# Side-chain replacements in a minibinder against a YraN family protein

The target was a YraN family protein from Marinicella.

Target sequence: MGTIHRWLRDCLAQISSRWGRSAQDLSQWAITSGQQAERAAELYLRRQGLSTLERNFNTPMGEIDLIMRQGEHLVFIEVKYRQQTDWASALETVTWAKQQRIIKAAKQYLQRHRQHQVLACRFDVLGIDCVDGCNQFKWVQHAFE

Starting binder: REFTRADVRAAERLVRRYRRIYRRAKRIYDAGGGRRDPEIRRVYHRAKSAYESAQVLLDLARN

Predicted complex (target, then binder):
């Protein structure tokens, strides 16, 4: 093992220690609500190159947290958030019932926005696990159909 | 709670710190067999997560 591998292993310890201290100083910025989770997810995905079309699209039959565009894809996104003491991962599957509600809402969105009907549609899940003030973003593309 | 200018500067320092760590970890991760080394993979993904979290925090603080 060379000096570079030793540096990488030491970095893991530094990341845990320094992030914890820095995050503690900024702990009031921790995600404590679904609205904050959706905003963090949006900002993360914009850095990945997506652009926002709509937030919190609601219909009587279902709702969609984020609607975004990535190239020639229209992306419908469910945001899942979990604080560090939860038993299950934020990437826990979206139930079939919730999937059907999202699909119904997506169809209504397309009926109201005909200009987007030429785009390929995709359903994604963006999970956020908050551990010691550090948000871990887990983006599952094509999560369901 | 409103973010102060001091909060923005703190977030900027976090981004700079973790960008440096992430970029080095990524070079090692991408180089010869690094992707197959479990410890290099672990460090890379941890550095990536820390950098991404700092970036989002900065975006929040600036808005």
């Amino acid at each position: 093992m060379g000096t570079i591998h030793r540096w990488l292993r030491d970095c893991l310890a530094q990341i845990s220690s320094r992030w914890g201290r820095s995050a503690q100083d900024l702990s009031q910025w921790a995600i404590t609500s679904g609205q904050q989770a959706e905003r963090a997810a949006e900002l993360y995905l914009r850095r990945q190159g997506l652009s926002t079309l709509e937030r919190n699209f609601n219909t009587p039959m279902g709702e969609i947290d984020l609607i975004m565009r990535q190239g020639e894809h229209l992306v419908f996104i469910e945001v899942k958030y979990r604080q560090q003491t939860d038993w299950a991962s934020a990437l826990e599957t979206v139930t079939w019932a919730k999937q059907q509600r999202i699909i119904k809402a997506a169809k209504q969105y397309l009926q109201r926005h005909r200009q987007h009907q030429v785009l390929a549609c995709r359903f994604d899940v963006l999970g956020i696990d908050c551990v010691d003030g550090c948000n871990q973003f887990k983006w599952v593309q094509h999560a369901f159909e | 709670r409103e973010f102060t200018r001091a909060d923005v500067r703190a977030a900027e320092r976090l981004v700079r710190r973790y960008r440096r760590i992430y970029r080095r970890a990524k070079r090692i991760y991408d180089a010869g067999g690094g992707r197959r080394d479990p410890e290099i993979r672990r460090v890379y993904h941890r550095a990536k997560s820390a950098y991404e979290s700092a970036q989002v925090l900065l975006d929040l603080a600036r808005n």

Every structure and binding outcome described here was predicted by computation, and nothing was measured.

## Variant 1: L57M

In the binder's second helix, L57 lay against target L26 and W29. Predicted binding moved neither up nor down with L57M, and the starting design was kept. Methionine held W29 but lost L26, while binder A11 reached target W29 and binder L60 reached target R39. The losses and gains may have balanced.

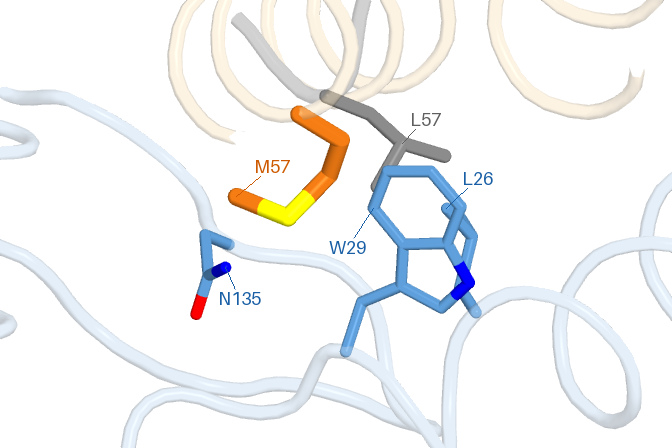
L57M beside target L26, W29 and N135, with the old side chain gray, the new one orange and target residues blue. The close-ups each come from a single predicted structure, whose polar contacts are dashed; the discussion ignores those that don't recur across predictions.

## Variant 2: Y18L, I21V and I28V

In the binder's first helix, Y18 touched target I15 and W19 and hydrogen-bonded to the W19 backbone, I21 touched C11 and I15, and I28 grazed I4 and L8. As far as predicted binding went, these replacements were neutral, and they were not kept. The hydrogen bond disappeared, but the smaller side chains still covered most of the same hydrophobic surface, which probably sufficed.

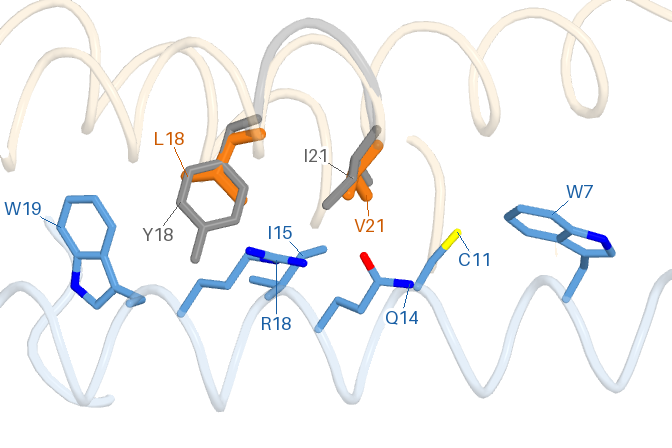
Y18L and I21V near target C11, Q14, I15 and W19.

## Variant 3: Q55M

Binder Q55, in the second helix, rested against target R47. The Q55M variant was predicted to bind less well than the best design so far. Methionine still touched R47, so lost contact did not explain the decline. A polar amide may simply have been a better neighbour for the charged arginine.

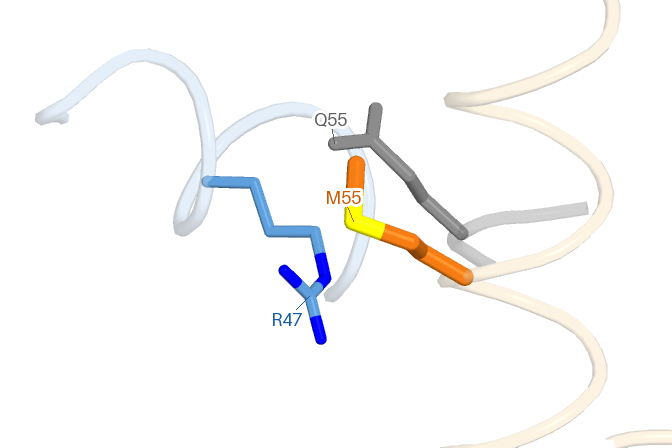
Q55M beside target R47.

## Variant 4: E39K, R46M and L57Y

Along the binder's second helix, E39 had no stable partner, R46 hydrogen-bonded to target S16, and L57 touched target L26 and W29. Modelled affinity worsened. Lysine only brushed target L8, tyrosine retained the leucine's partners, and methionine exchanged the hydrogen bond for contact with target L12 and I15. That exchange may have been costly, but no replacement was tested alone.

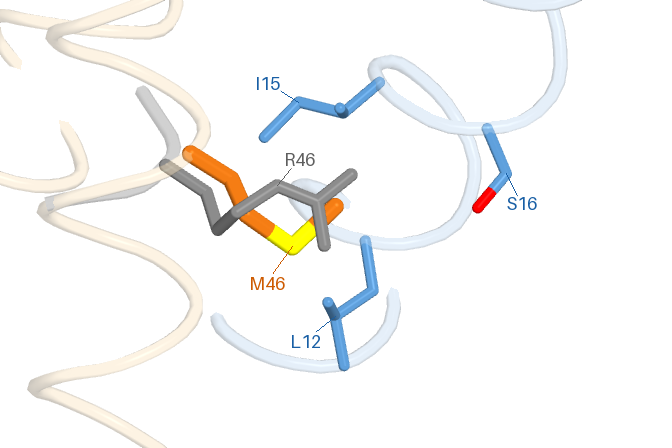
R46M near target L12, I15 and S16.

## Variant 5: F3L, I40T and D59A

Binder F3, in the N-terminal loop, lay against target W29. In the second helix, I40 grazed target L8, while D59 touched target L43 and formed a salt bridge with R47. Predicted binding fell sharply, and the binder could not be placed reliably. Alanine cannot form a salt bridge and leucine lacks an aromatic ring, so either loss, or the more polar threonine, could have contributed.

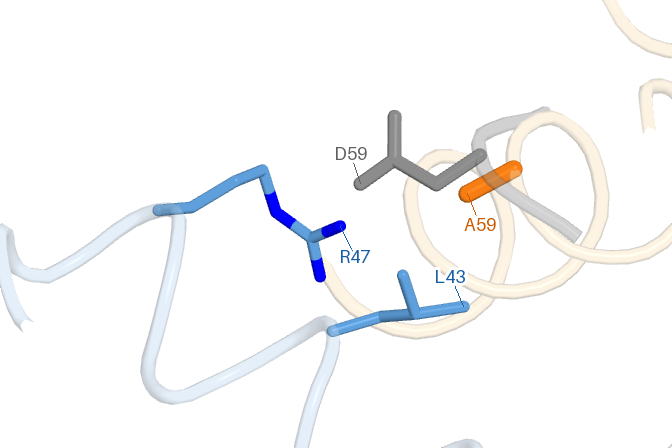
D59A beside target L43 and R47.

## Variant 6: D7E, V43T and R46Y

Binder D7, in the first helix, touched target W29, while V43 touched target L8 and R46 hydrogen-bonded to target S16. Together the replacements were detrimental to computed binding. Glutamate hydrogen-bonded to target Q28, threonine stayed against L8, and tyrosine met L12 and I15. The S16 bond was lost again, although placing a hydroxyl beside a leucine was another plausible cost.

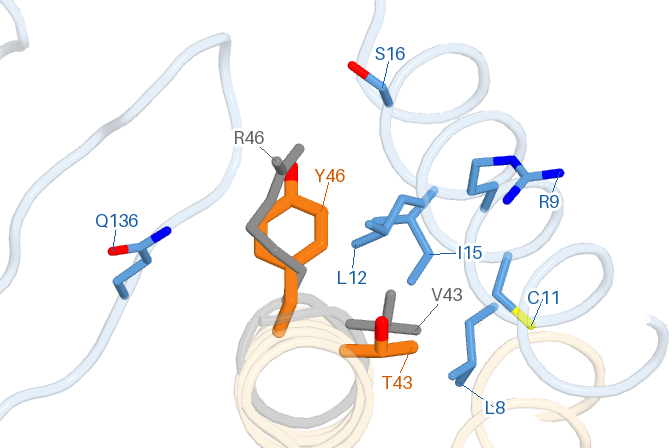
R46Y and V43T near target L8, L12, I15 and S16.

## Variant 7: R1H

Binder R1, at the N-terminus, made only glancing contact with target Q28 and W29. The R1H variant was expected to bind about as well as the best design so far and was set aside. Histidine found no lasting partner, suggesting that this position contributed little.

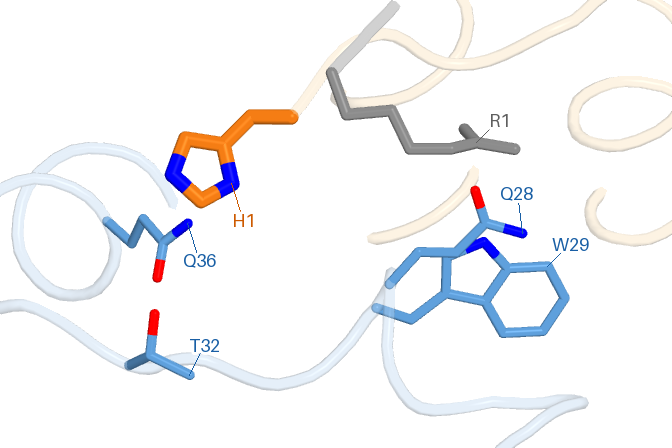
R1H near target Q28 and W29.

## Variant 8: I21L, S53D and L60M

Binder I21 touched target C11 and I15, and binder L60 touched target L43. Binder S53 lay against target W19 and hydrogen-bonded to the backbone of N135, in a strand. Predicted affinity improved, and this became the best design so far, with all three replacements carried forward.

Aspartate kept the backbone bond, added another to N135 and touched C134. Leucine met C11 and Q14, methionine stayed on L43, and binder A25 reached target W7. A carboxylate is a good hydrogen-bond acceptor and may have anchored the helix to the strand, but its share of the gain was not isolated.

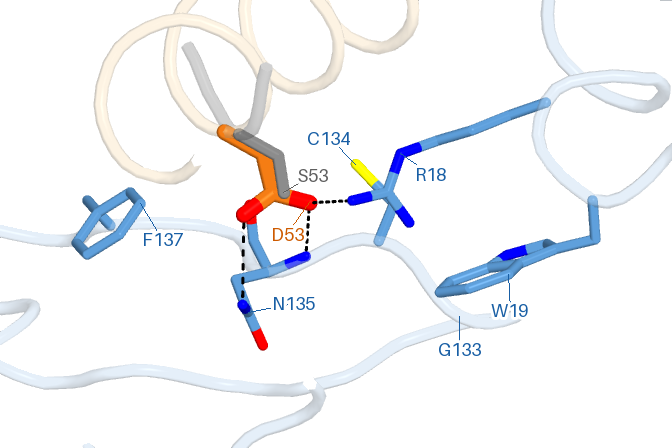
S53D near target W19, C134 and N135.

## Variant 9: A50S

Binder A50, in the second helix, set its methyl group against target I15. With A50S, predicted binding went down. Serine only skimmed target I15, W19 and C134, and the binder's first helix lost contacts with target W7, Q14 and R18, despite gains elsewhere at I4 and H5. A hydroxyl probably suited this largely nonpolar spot poorly.

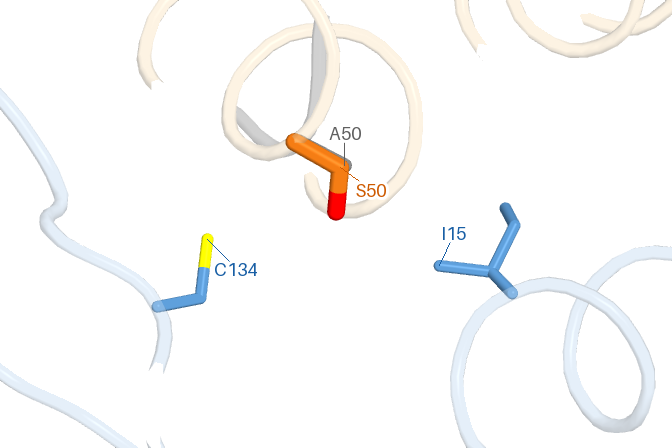
A50S beside target I15 and C134.

## Variant 10: A47M, A50G and E52F

Binder A47 grazed target C11 and I15, A50 touched I15, and E52 lay against target Y44. The combination was strongly detrimental to predicted binding, and no trustworthy complex emerged. Glycine removed a contacting methyl group and tends to weaken helices, while methionine and phenylalanine added bulk. Any of these could have disturbed the fit.

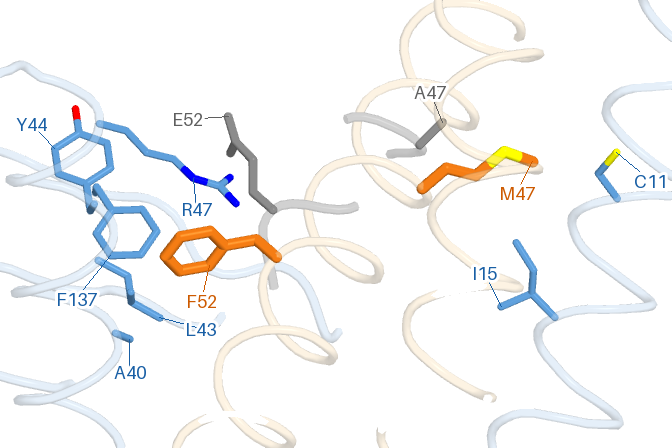
E52F and A47M near target C11, I15, Y44 and F137.

## Variant 11: R42Q, E52W and D59L

Binder R42 brushed target L12, E52 touched target Y44, and D59 touched target L43 while pairing with R47. This variant was predicted to bind far more weakly than the best design so far, and its position on the target was uncertain. It repeated two features of earlier steep declines, an aromatic ring at binder position 52 and loss of the acid at 59, without separating their effects.

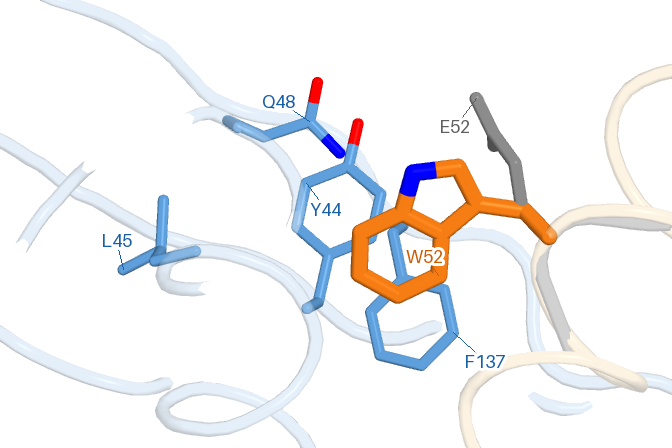
E52W, with the variant overlaid on the earlier design's pose, near target Y44, Q48 and F137.

## Variant 12: L57K

In the best design so far, binder L57 touched target W29. Modelled affinity improved with L57K, which was carried forward. Lysine lay against both W19 and W29 and hydrogen-bonded to the backbone of target G133, in a loop. Binder I28 and A61 also gained contacts with target I4 and W29, respectively.

Lysine's hydrocarbon stem can lie along aromatic rings while its amino group reaches a backbone carbonyl. This combination probably explained the gain, since neither methionine nor tyrosine had made that bond.

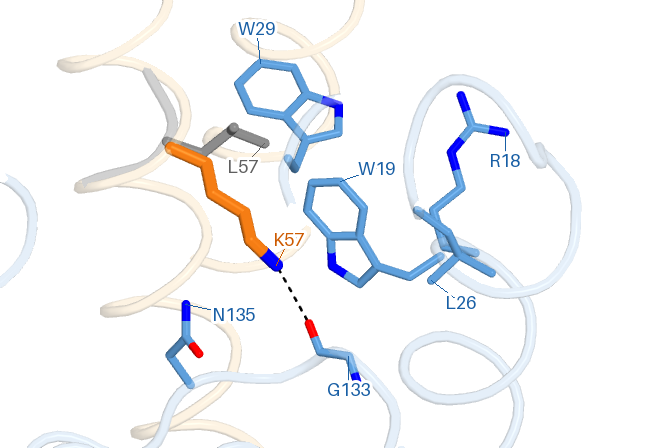
L57K near target W19, W29 and G133.

## Variant 13: A50E

Binder A50 still sat against target I15. Predicted binding dropped steeply with A50E, leaving no dependable placement for the binder. Glutamate would have forced a larger, charged group into a close, nonpolar site. Together with the serine result, this suggested that the position needed to be both small and hydrophobic.

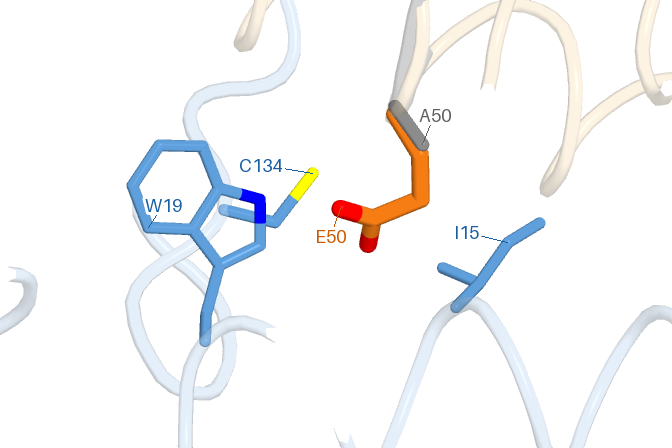
A50E, with the variant overlaid on the earlier design's pose, near target I15, W19 and C134.

## Variant 14: E39L

Binder E39 by now rested against target L8. For computed binding, E39L was neutral, and it was not kept. Leucine touched target H5 as well as L8, but this peripheral patch apparently offered little reward for added hydrophobicity.

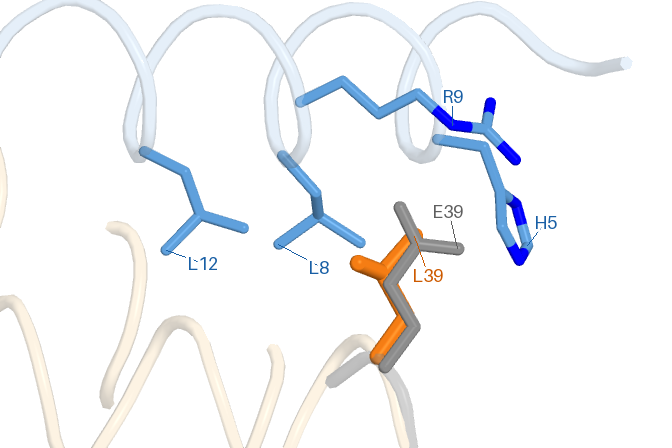
E39L near target H5 and L8.

## Variant 15: N63E

Binder N63, at the C-terminus, lightly touched target R39 and L43. The N63E variant was predicted to bind about as well as the best design so far, which stayed unchanged. Glutamate formed a salt bridge with R39, but at a chain end, mobility and competition from water may have offset its value.

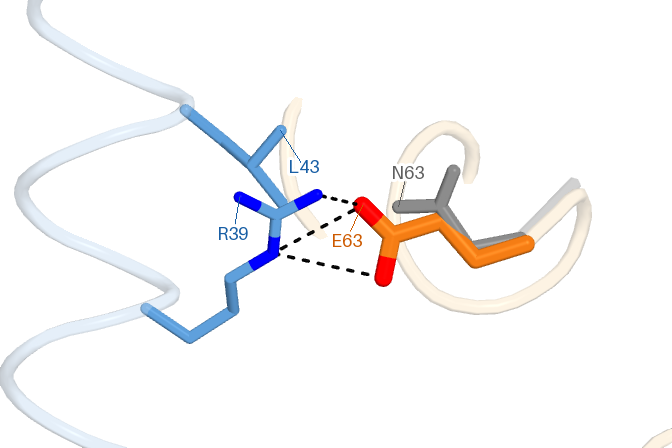
N63E beside target R39 and L43.

## Variant 16: E2R

Binder E2, in the N-terminal loop, grazed target Q28. Predicted affinity was maintained with E2R, and the replacement was not adopted. The new residue hydrogen-bonded to Q28 through its own backbone, so side-chain charge probably mattered little.

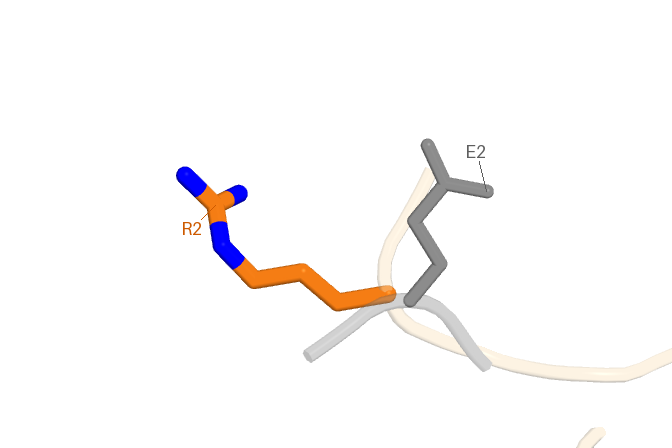
The E2R replacement in the binder.

## What the predictions favored

The best design overall was variant 12, carrying I21L, S53D, L57K and L60M. It was predicted to bind far better than the starting design.

Final binder: REFTRADVRAAERLVRRYRRLYRRAKRIYDAGGGRRDPEIRRVYHRAKSAYEDAQVKLDMARN

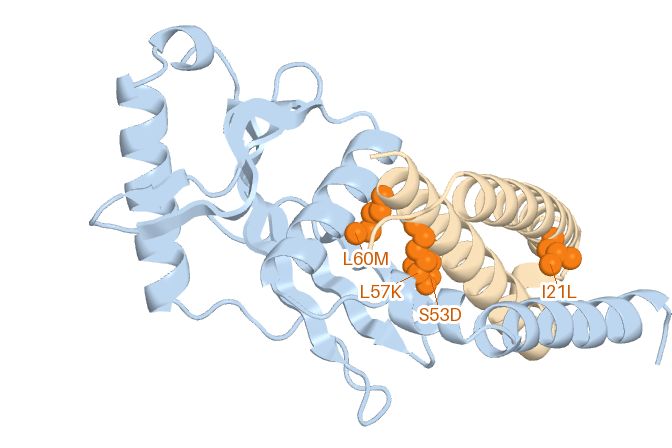
The final complex, with the target pale blue, the binder pale orange and side chains that differ from the start as orange spheres.

The predictions favored hydrophobic contact supported by well-placed polar groups. Binder Y18, L21, V43 and A50 covered the target helix bearing L8, C11, L12 and I15, while binder V56 and M60 met the patch around target L43. Binder position 57 was best served by lysine, which spanned target W19 and W29 and reached the G133 backbone. Aspartate at binder position 53 suited target N135, although it arrived with other replacements.

The clearest things to avoid were polar or charged side chains at binder position 50, where alanine did best, and methionine in place of binder Q55. Less certainly, because the evidence came from combined replacements, the predictions favored keeping binder D59 opposite target R47, avoiding aromatic bulk at binder position 52 and retaining binder R46, even though its bond to target S16 was absent from the final model. Extra contacts from the binder's termini or position 39 brought no clear predicted benefit.